Scientist: The target is small ribosomal subunit protein uS11 from Korarchaeum cryptofilum: MSTERKGKIGVAHIYSSFNDTIVHITDITGAETLARYSGGMFVDADRLEGSPYAALKAAMAAAKEAQRKGITHLIVKVRAPGGIKSRIPGPGATAAIRGLSRSQLTLIRVEDVTPIPHDGCRRPHGRRGRRV

The starting design is a 65-residue minibinder: SDDENSDIFQALLKLLDIFGGQPVTFEEFKRSFKEVYHKNIESMSDAELKNIYETFLDMQAARQQ

Predicted starting complex, target first:
């Protein structure tokens, strides 16, 4: 009866590449996985695993499972693979965010945490002192 | 546990009221969290407390826009 003041918070990690999208929801402490779904679980063809449709379905399934476990609020962290292009998430990232927002969960914040690659750090000083 | 998450979330809401948009270091957060949470915090690792602190900072940022 007096449970409307109770809420539970989870952290949703969206890993989005051109080949797949993974939606991974953890507990507030990070110690426990509450839901984990990939786009590949929702499509029959490997080339579609990174599609916006697959990402949307994975996010909706993850949100439903987290909600069933009592989660009411999410912090969303989007992580691209960081490859050749510095901050371009795969095509599924926006769709996954949309899938989470279509749930009954309140998205407190959406933040891009993609690491920024450095172009000068391949060769620290050492055995590579040759001029090649 | 499930009740632990809810209690942590309520503690964070109280800390948001106390600090508002004021900058808070991890050490200041830990002291204030211990006072507000009042449960066995010794079972929490520094990594878990850091995750909770990062969640607090995210909630704080969301209030400031």
């Amino acid at each position: 009866m007096s449970t409307e003041r109770k809420g539970k918070i989870g952290v949703a990690h969206i890993y989005s590449s051109f080949n797949d999208t993974i939606v991974h929801i953890t507990d507030i402490t990070g110690a426990e996985t509450l839901a984990r779904y990939s786009g590949g679980m929702f499509v029959d063809a490997d080339r579609l695993e990174g599609s916006p449709y697959a990402a949307l379905k994975a996010a909706m399934a993850a949100a439903k499972e987290a909600q069933r476990k009592g989660i009411t609020h999410l912090i969303v962290k989007v992580r691209a693979p960081g490859g050749i292009k510095s901050r371009i998430p795969g095509p599924g990232a926006t769709a996954a965010i949309r899938g989470l927002s279509r749930s009954q969960l309140t998205l407190i914040r959406v933040e891009d945490v993609t690491p920024i690659p450095h172009d000068g750090c391949r060769r620290p000083h050492g055995r590579r002192g040759r001029r090649v | 546990s499930d009740d632990e998450n809810s209690d942590i979330f309520q503690a964070l809401l109280k800390l948001l009221d106390i600090f508002g948009g004021q900058p808070v270091t991890f050490e200041e957060f830990k002291r204030s969290f211990k006072e507000v949470y009042h449960k066995n915090i010794e079972s929490m690792s520094d990594a878990e407390l850091k995750n909770i602190y990062e969640t607090f900072l995210d909630m704080q940022a969301a209030r400031q826009q």

How does it sit?

Colleague: The structures and binding changes here are all computed predictions, not measurements. From the binder's first helix, N5 hydrogen-bonds to the backbone of target I9, F9 rests against target G7, K8, I9 and H73, and D2 and D3 pair with target lysines. Its third helix runs past target T29 and I28, with binder D58 forming salt bridges to target K77 and R109.

Scientist: Any binding penalty from S6Y+L12V?

Colleague: Probably, by the prediction, so the starting design remains the incumbent. Binder S6 only grazes target K6, G7 and K8, and binder L12 brushes target I28. The candidate has no reliable pose, and neither substitution can be singled out.

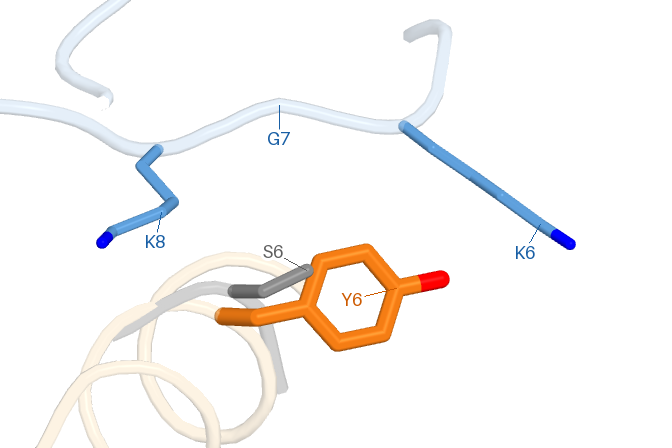
S6Y with target K6, G7 and K8, showing the old side chain in gray, the new in orange and target residues in blue. In every panel, a dashed line is a polar contact in that particular model; the text follows the consensus of the predictions, so the two can differ.

Scientist: Does T55V improve complementarity with the target?

Colleague: Yes, predicted binding improves greatly, making this the incumbent. Binder T55 lies against target I28, whereas valine contacts both I28 and I75. Binder N5 also gains contact with target I28. Swapping a hydroxyl for a methyl preserves the branched shape and probably suits these greasy isoleucines better.

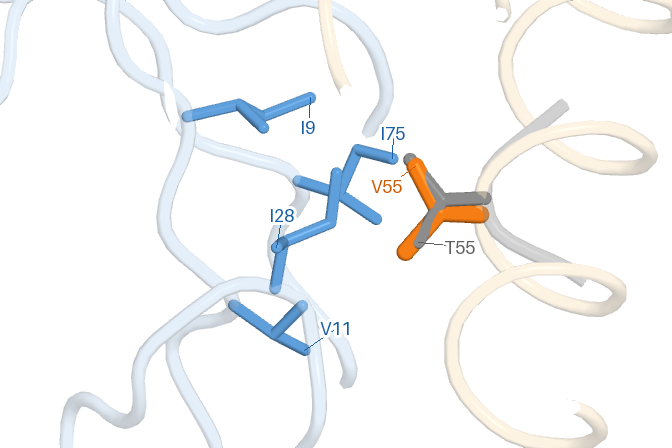
T55V with target I9, V11, I28 and I75.

Scientist: Where does Q10E+S45T stand relative to the incumbent?

Colleague: About level in predicted binding, so it is not kept. Binder Q10 has no steady partner, while E10 forms a salt bridge with target K6. Binder loop position 45 makes no lasting contact either way. Binder K50 and N51 gain hydrogen bonds to target G129 and R127, respectively, so extra contacts need not mean improvement.

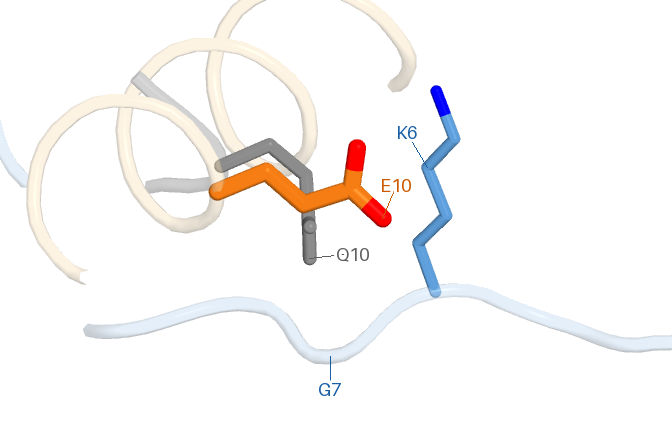
Q10E with target K6 and G7.

Scientist: How does D2L+E54T fare against the target?

Colleague: Far worse in the prediction, and the incumbent stays. The substitutions remove two salt bridges, binder D2 to target K8 and binder E54 to target K77, and no dependable pose emerges. Losing charge pairing is a plausible cause, though the two effects cannot be separated.

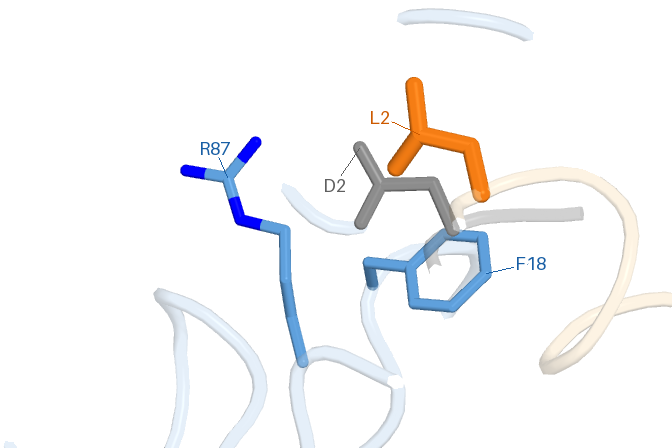
D2L with target F18 and R87, the earlier binder overlaid on the new pose.

Scientist: Is there a binding cost to D2V+I52Y+E54Q+D58I?

Colleague: Yes, a large predicted one, so all four are dropped. The binder gives up acids that pair with target K8, K77 and R109, and puts a bulky ring where its I52 meets target T29. The resulting placement is uncertain. Lost charge pairing may again contribute.

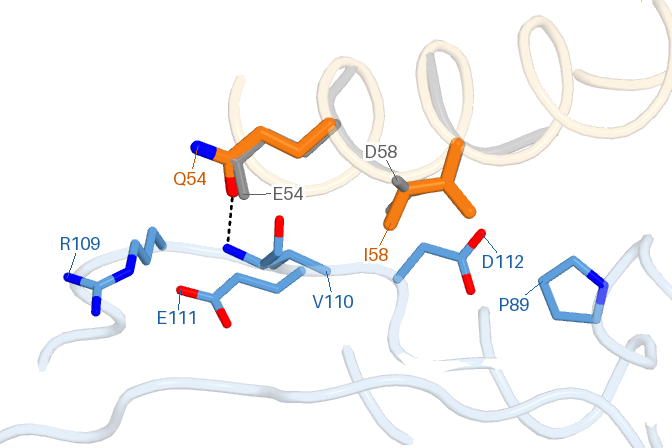
D58I and E54Q with target P89, R109, V110, E111 and D112, the earlier binder overlaid on the new pose.

Scientist: Does N5L+A62M make for a better fit?

Colleague: No, modelled binding worsens sharply, and the incumbent holds. Leucine's side chain cannot reproduce the hydrogen bond from binder N5 to target I9, and methionine adds bulk where binder A62 meets target I108. Either could matter, and there is no trustworthy pose to inspect.

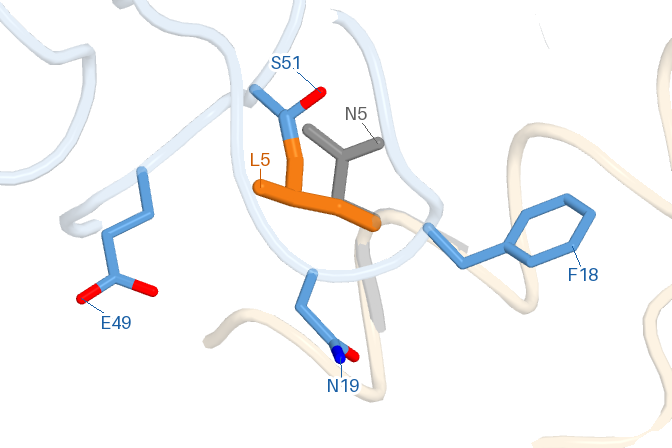
N5L with target F18, N19, E49 and S51, the earlier binder overlaid on the new pose.

Scientist: Where does D2S+S6A+Q10E+M59L place against the incumbent?

Colleague: Ahead in predicted binding, and all four carry forward. Binder S2 trades the salt bridge to target K8 for a hydrogen bond, binder A6 loses serine's bond to the backbone of target G7, and binder E10 has no steady partner. Binder M59 only skims target I9 and I75, whereas L59 settles against target I108, which binder A62 lets go. That hydrophobic contact may help, but no single substitution can take the credit.

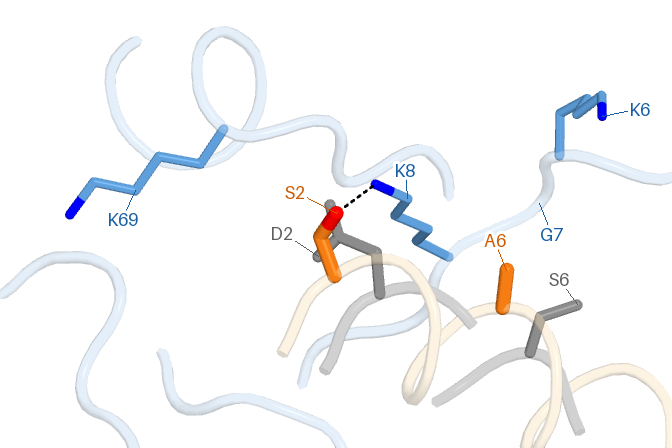
S6A and D2S with target K6, G7, K8 and K69.

Scientist: How does L13M fare by comparison?

Colleague: About equally in the prediction, so it is left out. Neither side chain at binder position 13 steadily touches the target. Binder S2 and A61 stop packing against target K8 and R109, respectively, at no evident cost.

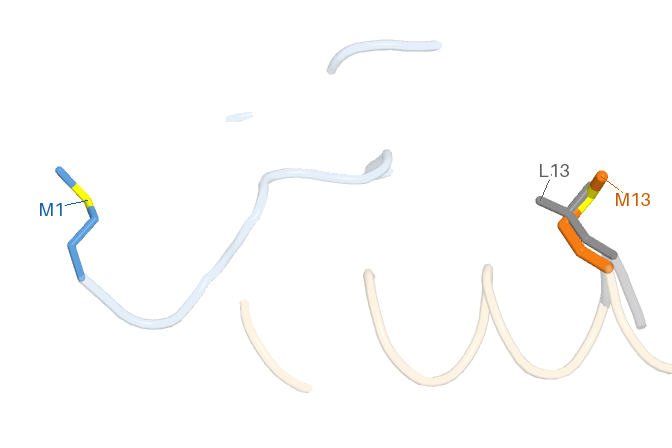
L13M with target M1.

Scientist: Any penalty from E10Q?

Colleague: None predicted, and no bonus either, so binder E10 stays. Where glutamate has no steady partner, glutamine hydrogen-bonds to target R5. Binder L59 also gains target M1, while binder S2 and F9 lose some packing. Position 10 seems to tolerate either residue.

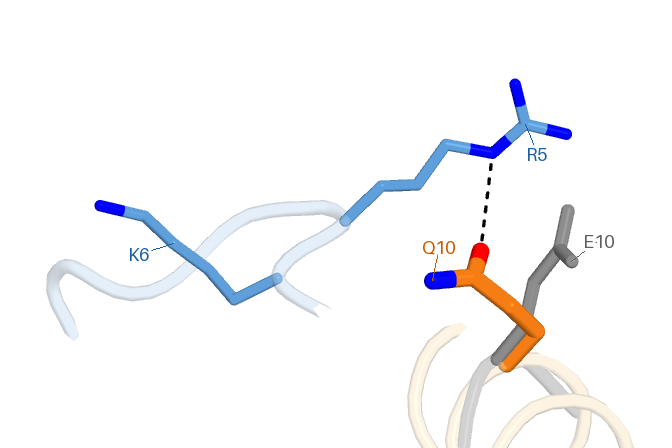
E10Q with target R5 and K6.

Scientist: Does N5Y improve the match at the interface?

Colleague: No, predicted binding is far worse, and the candidate is set aside. Binder N5 nestles against target K8 and I28 while bonding to the backbone of target I9. Tyrosine yields no reliable pose; its ring is probably too large for that arrangement.

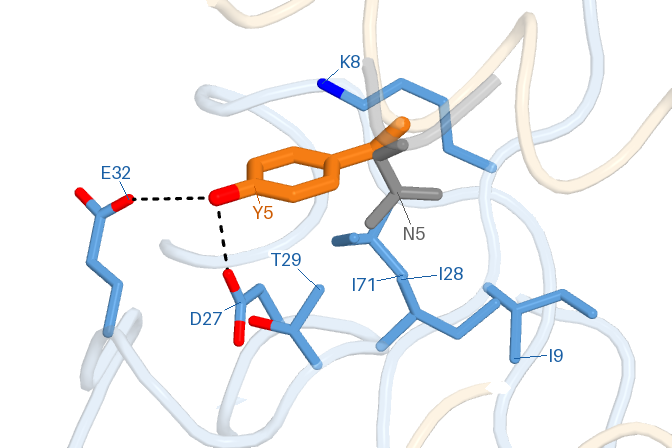
N5Y with target residues including K8, I9, D27 and I28.

Scientist: Where does L16V stand?

Colleague: Ahead of the incumbent in the prediction, so it takes over. Neither leucine nor valine at this position in the binder's first helix makes steady contact with the target, so the contacts do not explain the gain.

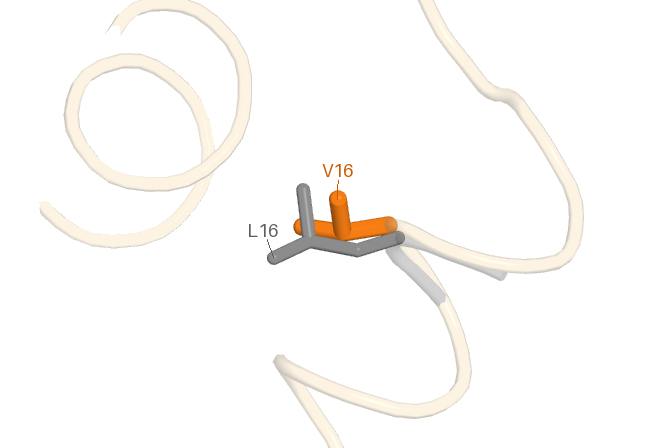
L16V, with no target residue near enough to draw.

Scientist: How does F9Q+V55M do against the incumbent?

Colleague: It is predicted to do far worse and is not kept. Glutamine removes the binder's ring lying across target G7, K8, I9 and H73, and methionine puts a longer chain where binder V55 meets target I28 and I75. The candidate cannot be placed with confidence, and disruption of either patch could be responsible.

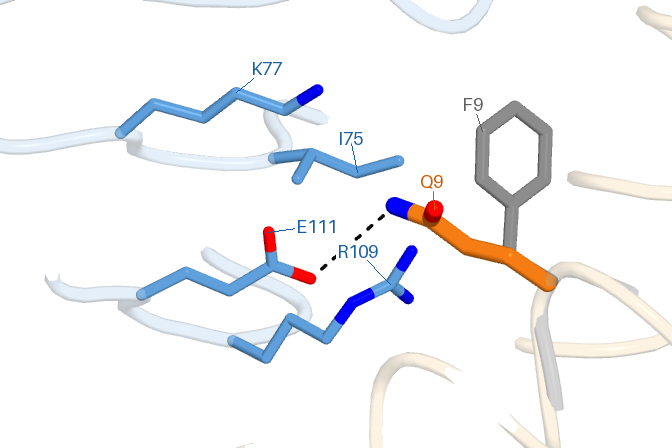
F9Q with target I75, K77, R109 and E111, the earlier binder overlaid on the new pose.

Scientist: Does E4R carry a binding penalty?

Colleague: Neither a penalty nor a bonus is predicted, so the incumbent stays. Binder E4 has no lasting contact, and arginine merely brushes target T29, although binder E54 regains its salt bridge to target K77. The charge reversal is probably tolerated because it is peripheral.

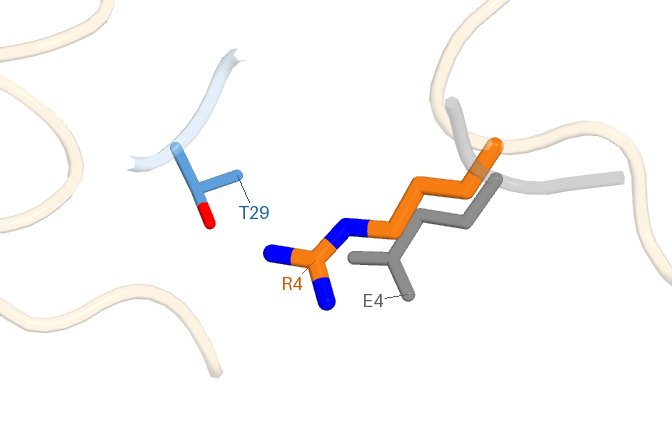
E4R with target T29.

Scientist: Does N5W improve complementarity?

Colleague: No, computed binding falls steeply, and binder N5 is retained. Tryptophan gives no dependable pose. Like tyrosine, it probably cannot fit beside target K8 and I28 while bonding to the backbone of target I9.

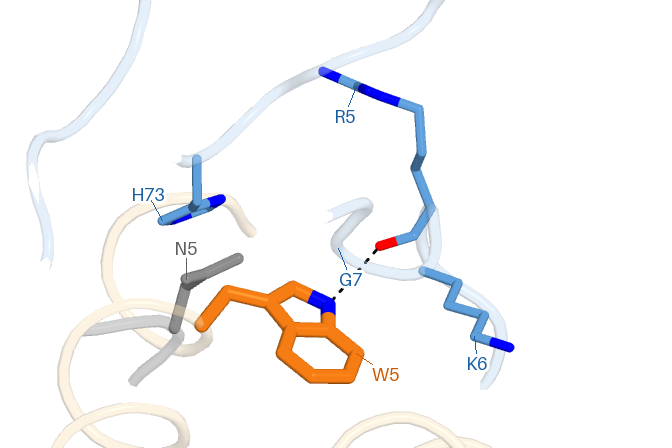
N5W with target R5, K6, G7 and H73, the earlier binder overlaid on the new pose.

Scientist: Where does N5Q come out relative to the incumbent?

Colleague: Far behind in predicted binding, so it is dropped. Binder Q5 still touches target I28, but hydrogen-bonds to target D27 instead of the I9 backbone and loses target K8. Contacts gained by binder E54 and V55 do not compensate. Glutamine offers the same amide on a chain one carbon longer, which suggests that asparagine's exact reach matters.

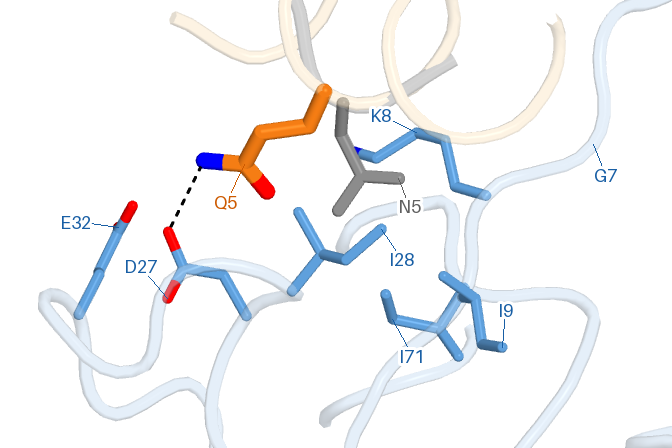
N5Q with target residues including K8, I9, D27 and I28.

Scientist: How does M44F+R63A fare?

Colleague: Slightly better in the prediction, and it becomes the incumbent. In the binder's loop, M44 has no steady contact, whereas F44 leans on target T29. Binder position 63, in the third helix, has no lasting partner before or after. The ring's added packing may help, but its effect is not isolated.

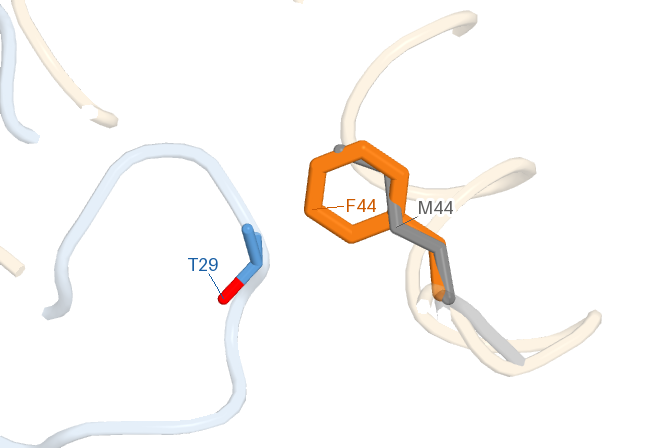
M44F with target T29.

Scientist: Which design is best overall?

Colleague: That one, carrying D2S+S6A+Q10E+L16V+M44F+T55V+M59L+R63A. It is predicted to bind far better than the start, with a confidently modelled interface.

Its sequence is: SSDENADIFEALLKLVDIFGGQPVTFEEFKRSFKEVYHKNIESFSDAELKNIYEVFLDLQAAAQQ

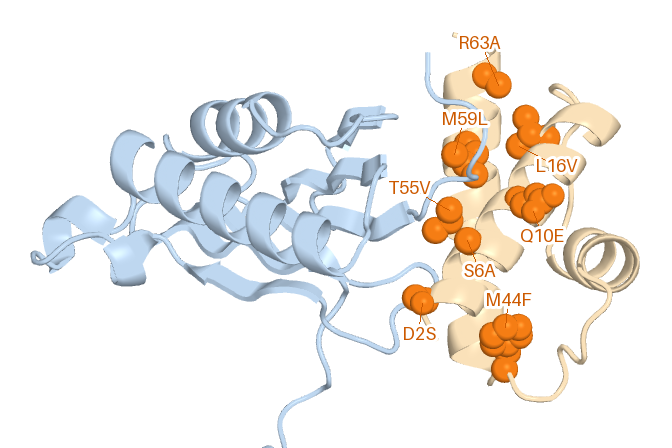
The whole final complex, with the target in pale blue, the binder in pale orange and side chains that differ from the start as orange spheres.

Scientist: What does this target want from a binder?

Colleague: The predictions most clearly favor asparagine at binder position 5, reaching the backbone of target I9, and a compact hydrophobic residue, valine, at binder position 55 against target I28 and I75. They also favor binder V16, for reasons the contacts leave open.

Other features of the favored interface are not tested singly. Binder F9 lays an aromatic ring across target G7 to I9 and H73, and binder I8 and L59 offer hydrophobic surfaces to target I28 and I108, respectively. Binder F44, E48, N51 and I52 surround target T29, while the acids at binder positions 54 and 58 pair with the target's basic K77 and R109 patch.

The predictions argue against a longer or aromatic side chain at binder position 5, against stripping several of the binder's salt-bridging acids at once, and against F9Q+V55M. Extra polar contacts around binder position 10 bring no evident gain in predicted binding.